Researcher: Our target is a BRCT domain of human microcephalin: MAAPILKDVVAYVEVWSSNGTENYSKTFTTQLVDMGAKVSKTFNKQVTHVIFKDGYQSTWDKAQKRGVKLVSVLWVEKCRTAGAHIDESLFPA

The starting binder is an antibody Fv, numbered sequentially along each chain: VH: QVQLQESGAGLVKPSETLSLTCGVAGGSSSNYAWSWIRQPPGKGLEWIGEIYSLGLTNYNPSLKSRVTISVDTSKSQFSLKLSSVTAADTAVYYCARGIEVEPIEFFLGYWGQGTLVTVSS VL: DIQMTQSPSILSASVGDRVTITCRASQSVGDELAWYQQKPGKAPTLVIYDASTLQSGVPSRFSGTESGTEFTLTISSLQPDDFATYYCQQDYTKTSTFGQGTKLEIK

Computed backbone of the complex, before any changes:
């Protein structure tokens, strides 16, 4: 069982394959929950982090406007491998 | 279509607790934000607060010490409790939900019809 | 907390007029502002969200604009159905706030 290094994170995950045919959000949701994060099924005001790859422009724009942390999938992996909450600015989406 | 309906006592005595329930019907999703808004007769809208599916609550600071919003997803209902009421709490109370622009949910696209609650001795 | 101040409080106009209602935020709210229409005895209905995007089913005579902390709702040619009270709402911060309202009346 992973340490709860992301216990204060509420994530929204929007991760697609580059050709738009596969949605990988479930995989990253599992990893985030294993690290103690909560995962919202919709992007609303409770969300602190958006995990983003090849998602919708509307998601990107809203995250930027509201100052929600908009991070790449690499951030999730780096948190997992380091066992620590990594600075989001190091892995922007 | 999503429909919201407020219910509860229309008359509350001063110093007691105002208690309302909002029923949700018609294609509900458990992922949306749920809000309460009130409007004193002849006056403007006042945001009371909101609750999200993952338990985040945000309350109007002027009401925060007296307000509790809760949700029962098994019944598709959410509730408002406002303690220690006075005549200033007389208003039409609305429940509301965010617009259906998935995956993004902001602003208030669906409103109940409103229910008047009068605080009187 | 962010205060939303609407002007005017009451606006008298005739069918066919172009009308403009303003809402000023006490600090930046980005474009996280909505406009609502409310008729007597009814719940508000969403007209515009994200400062300028029309809600589905809203006639194109409605438009919204922003400049800094000032937001404007415009009805290009007023129709009988448009006489109502209009509210702005910021939803940028944890605590959302409404403006005090603008009543649009028949002249």
């Amino acid at each position: 069982m992973a340490a709860p290094i992301l216990k204060d994170v509420v994530a929204y995950v929007e991760v697609w394959s580059s050709n738009g045919t596969e949605n990988y959000s479930k995989t990253f949701t599992t990893q985030l929950v294993d690290m103690g994060a909560k995962v919202s099924k919709t992007f609303n005001k409770q969300v602190t982090h958006v995990i983003f790859k090849d998602g919708y422009q509307s998601t990107w724009d809203k995250a930027q406007k509201r100052g929600v942390k908009l991070v790449s999938v690499l951030w999730v992996e780096k948190c997992r491998t380091a066992g620590a909450h990594i600075d989001e600015s190091l892995f922007p989406a | 279509q999503v429909q919201l309906q407020e219910s509860g006592a229309g008359l509350v005595k001063p110093s007691e607790t105002l208690s309302l329930t909002c029923g949700v019907a018609g294609g509900s999703s458990s992922n949306y934000a749920w809000s309460w808004i009130r409007q004193p007769p002849g006056k403007g809208l006042e945001w009371i607060g909101e609750i999200y599916s993952l338990g985040l609550t945000n309350y109007n600071p002027s009401l925060k010490s007296r307000v509790t919003i809760s949700v029962d997803t098994s019944k598709s209902q959410f509730s408002l409790k406002l303690s220690s009421v006075t005549a200033a709490d007389t208003a039409v109370y609305y429940c509301a939900r965010g617009i259906e622009v998935e995956p993004i949910e902001f602003f208030l696209g669906y409103w109940g019809q409103g229910t008047l609650v009068t605080v009187s001795s | 907390d962010i205060q939303m101040t609407q002007s005017p409080s009451i606006l008298s106009a005739s069918v066919g007029d172009r009308v403009t209602i303003t809402c000023r935020a006490s600090q930046s709210v980005g474009d996280e502002l909505a406009w609502y229409q409310q008729k007597p005895g009814k719940a508000p209905t969403l007209v515009i969200y994200d400062a300028s995007t029309l809600q589905s089913g809203v006639p194109s005579r409605f438009s919204g604009t922003e400049s800094g902390t000032e937001f404007t709702l415009t009805i290009s040619s007023l129709q009988p159905d448009d006489f109502a009270t209009y509210y702005c709402q910021q939803d940028y911060t944890k605590t959302s706030t409404f403006g005090q309202g603008t009543k649009l009346e028949i002249k």

Where do they meet?

Modeller: Mainly along the target's loop from Lys41 to Gln46 and a helical face bearing Lys62, Lys65 and Arg66. VH covers the loop and reaches the helix, while VL brings acidic residues to this positively charged site. Binder residues carry VH or VL here; all others are the target's. Every structure and outcome reflects a prediction model's view of the interface rather than a lab measurement.

Researcher: True or false: compared with the starting design, our first baseline, VL K94E changes predicted binding very little.

Modeller: False; predicted binding deteriorates sharply. In CDR-L3, VL Lys94 hydrogen-bonds through its backbone to the target's Lys45. An acid near that lysine sounds attractive, but the mutant cannot be placed reliably on the target, so the cause is unclear.

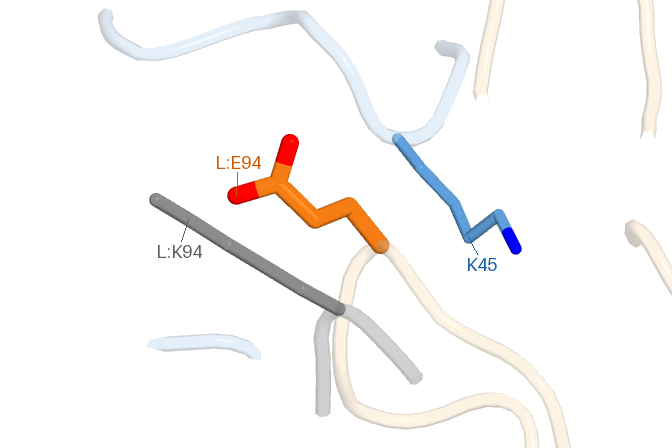
VL K94E beside target Lys45, with the old side chain gray, the new one orange and the target blue. The close-ups each come from a single predicted structure, whose polar contacts are dashed; a bond that most other predictions lack is treated as absent in the text.

Researcher: True or false: the VH L56R mutant is predicted to bind less tightly than the baseline.

Modeller: True, much less tightly in the prediction. VH Leu56, in CDR-H2, rests against the target's Gln46. With the longer, charged arginine, this mutant has no dependable binding geometry from which to read a reason.

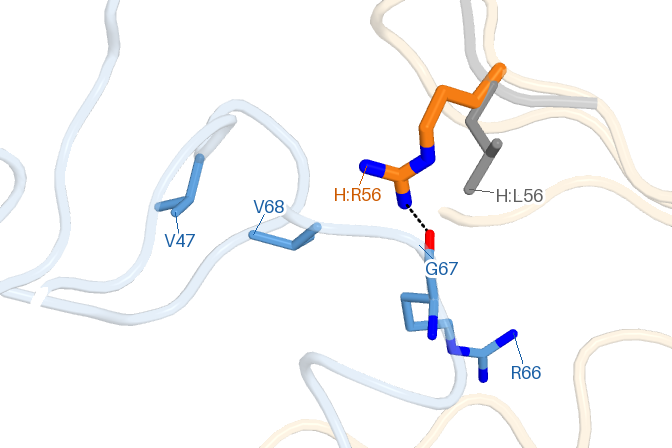
VH L56R with target Val47, Arg66, Gly67 and Val68, the old binder overlaid on the new pose.

Researcher: Is VL D31Y harmful or helpful?

Modeller: Harmful, according to the prediction. VL Asp31 in CDR-L1 lies against the target's Lys65 and forms a salt bridge with it, whereas tyrosine only grazes it. Losing the charge pair probably matters, although VH contacts along the target loop also rearrange.

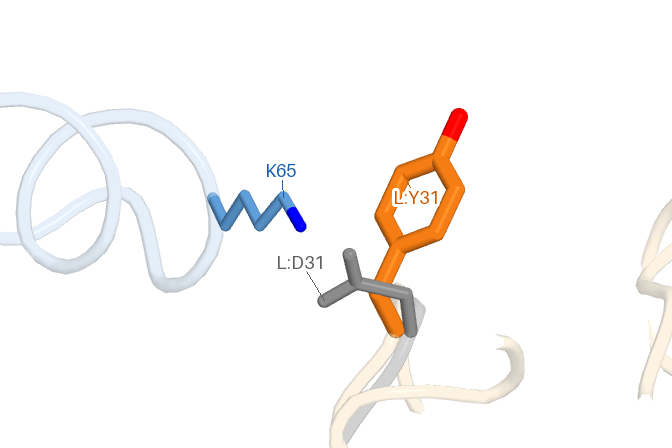
VL D31Y with target Lys65, the old binder overlaid on the new pose.

Researcher: If you tried VH Y52N together with VH L56Q, what would you anticipate for binding?

Modeller: A large predicted decline. VH Tyr52 spans the target's Asn44, Lys45 and Gln46, and VH Leu56 also touches Gln46. Polar amides may cover that loop poorly, but the resulting pose is uncertain, and neither substitution can be blamed separately.

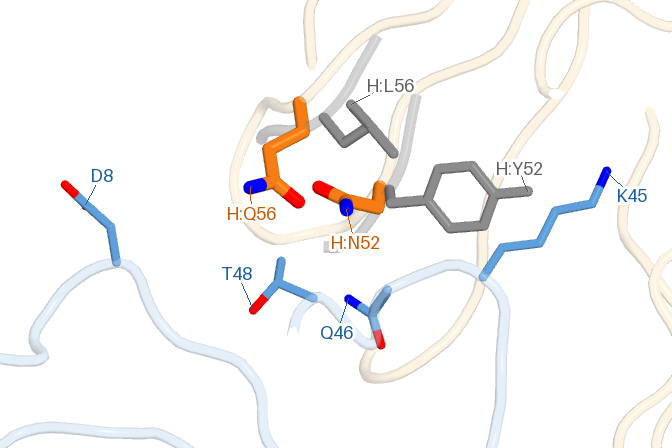
VH Y52N and VH L56Q with target Asp8, Lys45, Gln46 and Thr48, the old binder overlaid on the new pose.

Researcher: True or false: VH Y52F changes predicted binding very little.

Modeller: False, though narrowly; predicted binding improves slightly. Phenylalanine covers the same Asn44 to Gln46 stretch, so the hydroxyl seems dispensable. Elsewhere, VL Asp91 gains packing against Lys45, while VH Leu54 loses a backbone hydrogen bond to Gln46. These shifts don't clearly explain the gain. The mutant becomes the baseline.

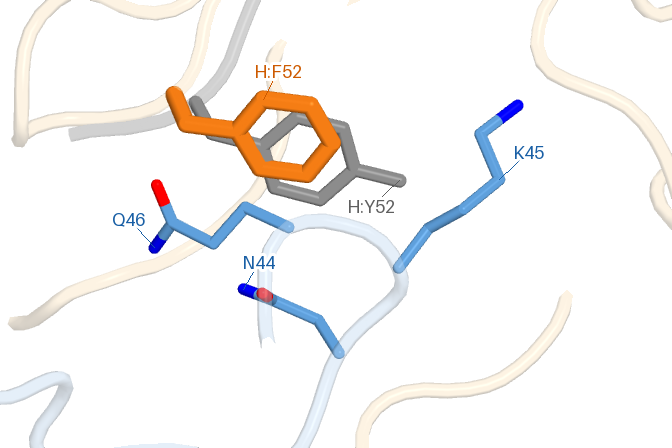
VH Y52F with target Asn44, Lys45 and Gln46.

Researcher: True or false: the VH P103G mutant is expected to bind less tightly than this baseline.

Modeller: False; it is predicted to bind more tightly. In CDR-H3, glycine gives up proline's contact with the target's Tyr12 but keeps the main-chain hydrogen bond with Phe43. Next door, VH Glu102 gains a hydrogen bond to Ser58. A more flexible backbone may let the loop settle better. This substitution is carried forward too.

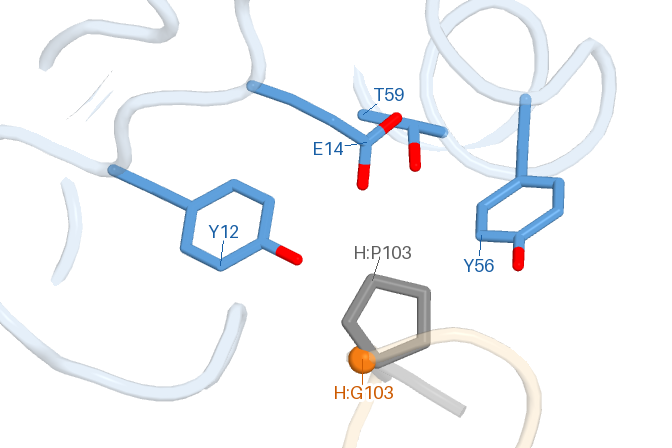
VH P103G with target Tyr12, Glu14, Tyr56 and Thr59.

Researcher: Is combining VH E105L with VL E32L harmful or helpful?

Modeller: Very harmful, the prediction suggests. At VH 105, leucine keeps the backbone bond with Phe43 and touches Thr42 and Asn44, but the hydrogen bonds to Asn44 and Arg66 disappear. At VL 32 in CDR-L1, salt bridges to Lys62 and Arg66 give way to simple packing. Removing acids from a basic site is a plausible cause, though this pair alone cannot apportion the damage.

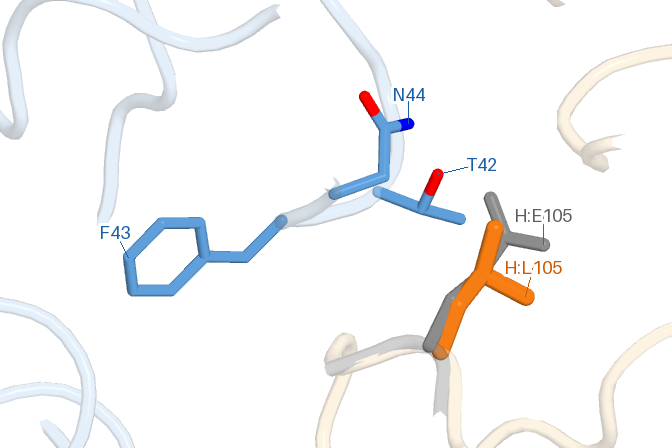
VH E105L with target Thr42, Phe43 and Asn44.

Researcher: What outcome would you anticipate from VH L54Y?

Modeller: Essentially no change in predicted binding. VH Leu54 in CDR-H2 sits against Ser40 and Gln46. Tyrosine instead lies along the target strand at Lys38 and Val39, hydrogen-bonding to the Val39 backbone. The new contacts seem to offset those lost, and the baseline keeps leucine.

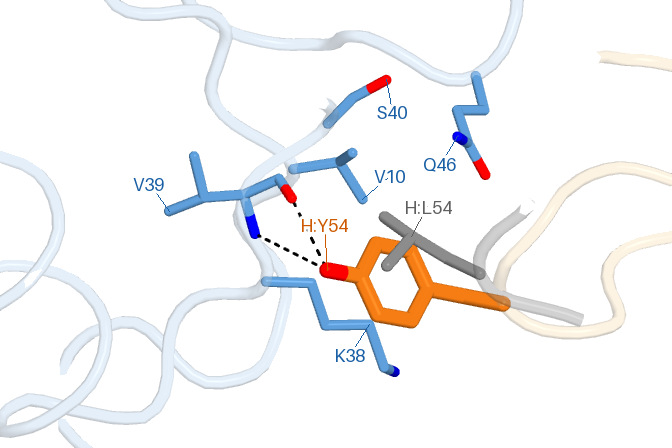
VH L54Y with target Val10, Lys38, Val39, Ser40 and Gln46.

Researcher: True or false: VH E105L on its own changes predicted binding very little.

Modeller: False; modelled binding deteriorates. Leucine again touches Thr42 and Asn44 but cannot replace glutamate's side-chain hydrogen bond to Asn44. The backbone bond to Arg66 goes too, and VH Phe106 leaves Lys62. The decline is smaller than with VL E32L included, suggesting that the VL Glu32 salt bridges also contribute.

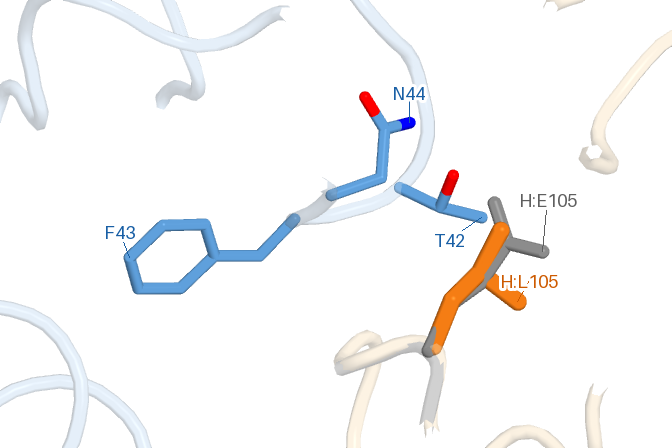
VH E105L with target Thr42, Phe43 and Asn44.

Researcher: True or false: the VH I104L mutant is predicted to bind less tightly than the baseline.

Modeller: False; computed binding is roughly equal. Both isomers nestle against the target's Phe43, Ser58 and Lys62, and leucine also reaches Thr59. This patch appears to accept either hydrophobic shape, with no evident reward for the extra contact. Isoleucine stays.

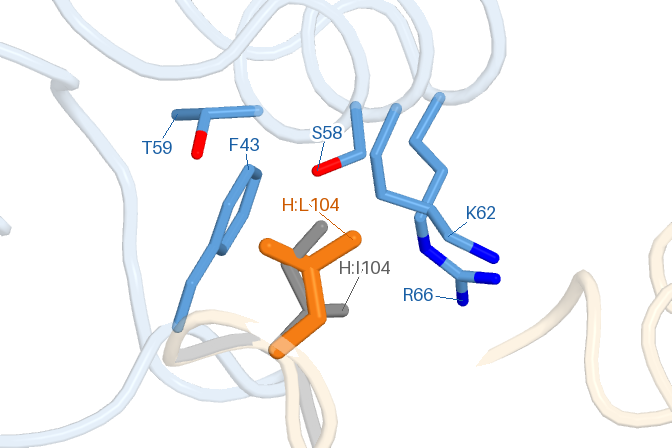
VH I104L with target Phe43, Ser58, Thr59, Lys62 and Arg66.

Researcher: Is VH E105V harmful or helpful?

Modeller: Harmful, going by the prediction. Valine retains the backbone bonds to both Phe43 and Arg66 and touches Thr42 and Asn44. Like leucine, though, it cannot hydrogen-bond to Asn44 through its side chain. That shared loss points to glutamate's polar tip, its charge, or both.

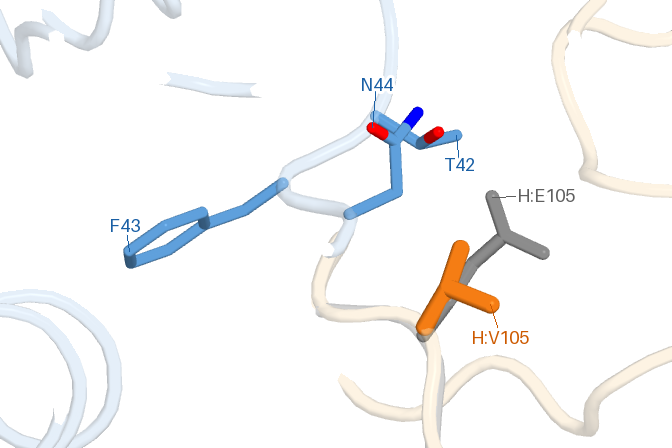
VH E105V with target Thr42, Phe43 and Asn44.

Researcher: If you tried VH N58D, what would you anticipate?

Modeller: A decline in predicted binding. VH Asn58 in CDR-H2 only brushes Lys45, while aspartate makes a hydrogen bond to Gln46. However, VH Leu54 comes off Gln46, VH Phe106 comes off Lys62, and VH Asn31 loses its backbone bond to Thr42. The new bond may not repay that disturbance.

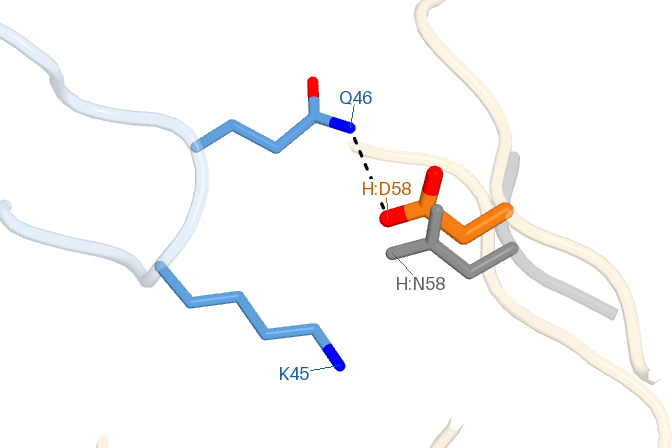
VH N58D with target Lys45 and Gln46.

Researcher: True or false: compared with the baseline, VH E50W changes predicted binding very little.

Modeller: False; binding is expected to deteriorate. VH Glu50 in CDR-H2 forms a salt bridge with the target's Lys45. Tryptophan can lean on that lysine but cannot balance its charge. Its bulk may also unsettle the site, since the bond from VH Glu105 to Asn44 is lost.

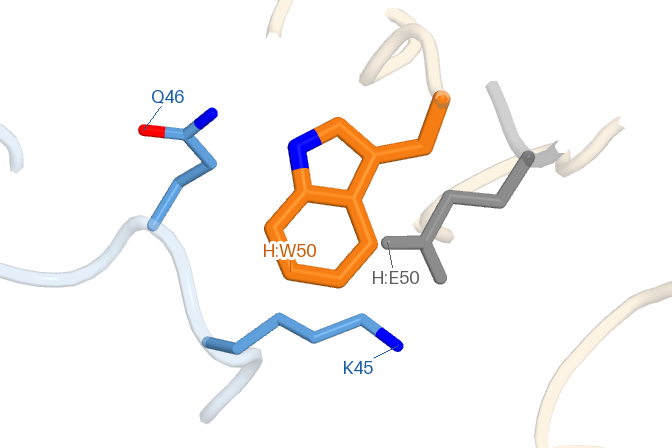
VH E50W with target Lys45 and Gln46.

Researcher: True or false: the reversion VH F52Y is predicted to bind less tightly than the baseline.

Modeller: False; predicted binding is about equal. Either ring covers Asn44, Lys45 and Gln46. Phenylalanine's earlier edge was slight and does not show now that VH Gly103 is present, so the hydroxyl seems to matter little. Phenylalanine is retained.

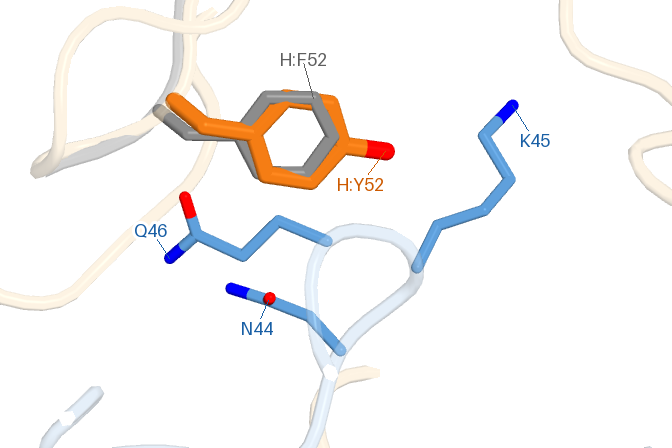
VH F52Y with target Asn44, Lys45 and Gln46.

Researcher: Is VH F52P harmful or helpful?

Modeller: Neither, apparently, in the prediction. Of the ring's contacts, proline keeps only Gln46, and the salt bridge from VH Glu50 to Lys45 disappears. Meanwhile, VL Glu32 pairs with Lys45 and VH Ser53 hydrogen-bonds to Asn44. That reorganization may compensate for the missing ring. The baseline is unchanged.

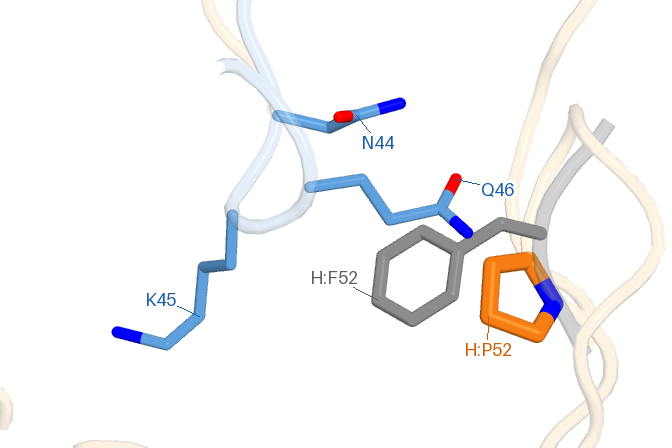
VH F52P with target Asn44, Lys45 and Gln46.

Researcher: What would you anticipate for binding with VH L54G?

Modeller: A predicted decline. Leucine's packing against Ser40 and Gln46 dwindles to glancing contact with Lys38 and Gln46. Unlike tyrosine, glycine has no side chain to offer the nearby strand, so this position probably needs some bulk.

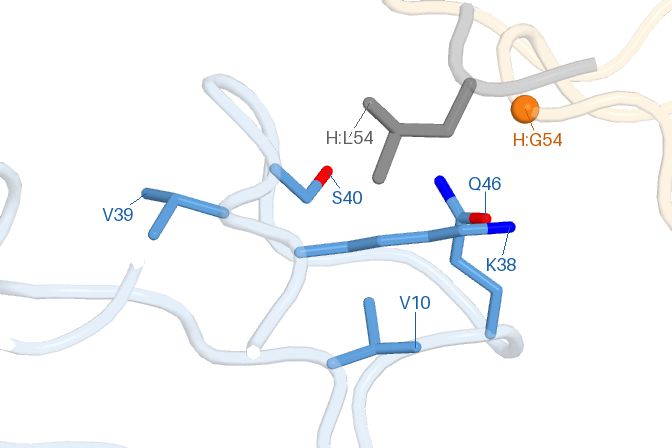
VH L54G with target Val10, Lys38, Val39, Ser40 and Gln46.

Researcher: True or false: VH L56R together with VL K94D changes predicted binding very little.

Modeller: False; predicted binding improves, and both substitutions join the baseline. VH Arg56 trades leucine's contact with Gln46 for a hydrogen bond to the backbone of Lys45. VL Asp94 only skims Lys45, without the backbone bond that lysine made.

VH L56R alone and VL K94E alone each fared very badly in the starting design. Perhaps adding a positive charge in VH works when the one at VL 94 is reversed. But aspartate is not glutamate, and the background now includes VH Phe52 and VH Gly103, so neither substitution earns separate credit.

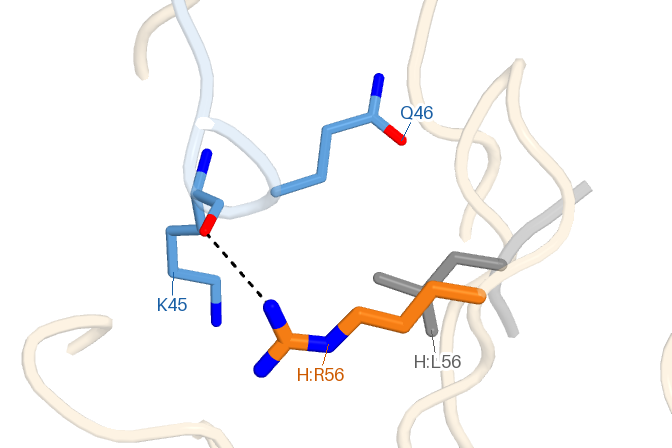
VH L56R with target Lys45 and Gln46.

Researcher: True or false: the mutant with VH E102D and VH I104L is predicted to bind less tightly than this new baseline.

Modeller: True, far less tightly as modelled. In the baseline, VH Glu102 rests on the target's Tyr56 and hydrogen-bonds to Ser58, while VH Ile104 touches Phe43, Ser58 and Lys62. The mutant's placement is too uncertain to interpret. Since VH I104L was tolerated earlier, aspartate's shorter reach is a suspect, but that substitution is not isolated.

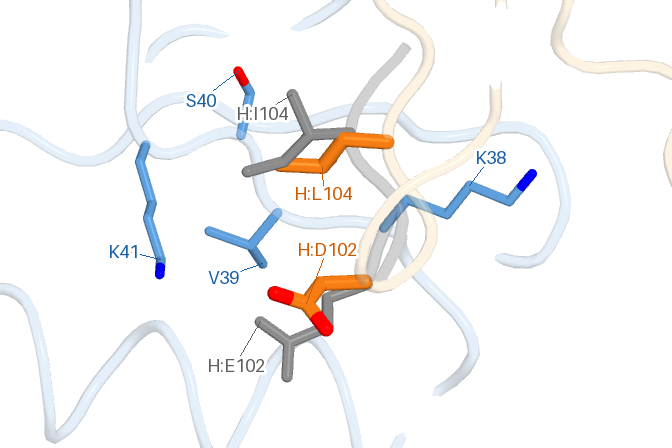
VH E102D and VH I104L with target Lys38, Val39, Ser40 and Lys41, the old binder overlaid on the new pose.

Researcher: On the current baseline, is VH L54G harmful or helpful?

Modeller: Strongly harmful, by the prediction. Here VH Leu54 has a backbone hydrogen bond to Gln46 as well as its packing against Ser40 and Gln46. Glycine holds no lasting contact, and VH Ser53 loses its own bond to Gln46. Having more to lose may explain the larger penalty.

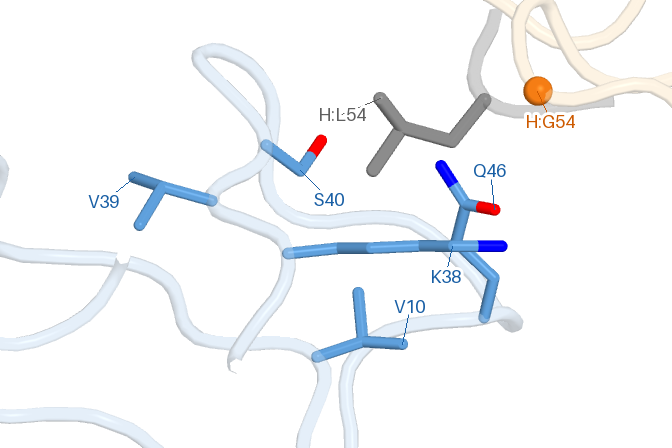
VH L54G with target Val10, Lys38, Val39, Ser40 and Gln46.

Researcher: Which design ranks highest overall?

Modeller: The one carrying VH Y52F, VH L56R, VH P103G and VL K94D: VH: QVQLQESGAGLVKPSETLSLTCGVAGGSSSNYAWSWIRQPPGKGLEWIGEIFSLGRTNYNPSLKSRVTISVDTSKSQFSLKLSSVTAADTAVYYCARGIEVEGIEFFLGYWGQGTLVTVSS VL: DIQMTQSPSILSASVGDRVTITCRASQSVGDELAWYQQKPGKAPTLVIYDASTLQSGVPSRFSGTESGTEFTLTISSLQPDDFATYYCQQDYTDTSTFGQGTKLEIK

Its predicted binding is far better than the starting design's, with moderate confidence in the modelled interface.

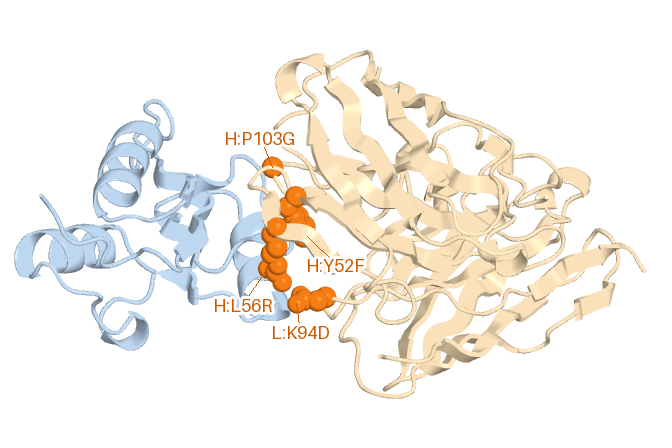
The whole final complex, with the target pale blue, the binder pale orange and side chains that differ from the start as orange spheres.

Researcher: What does this target want from a binder?

Modeller: The predictions favor acids placed against its basic residues: VH Glu50 and VL Asp91 at Lys45, VL Asp31 at Lys65, VL Glu32 at Lys62 and Arg66, and VL Asp50 at Lys62. For VL Asp50 and VL Asp91, that rests on contacts alone.

In CDR-H3, they favor glycine at VH 103 and glutamate at VH 105, both bonded to the Phe43 backbone, with isoleucine or leucine between them and probably glutamate at VH 102 to reach Ser58. In CDR-H2, VH 54 needs a substantial side chain such as leucine or tyrosine, while VH 52 accepts phenylalanine, tyrosine or even proline. VH Arg56 and VL Asp94 are supported only as a pair.

The predictions argue against exchanging the interface acids for hydrophobic or aromatic residues, stripping VH 54 to glycine, and assuming that any added acid will help just because the site is basic.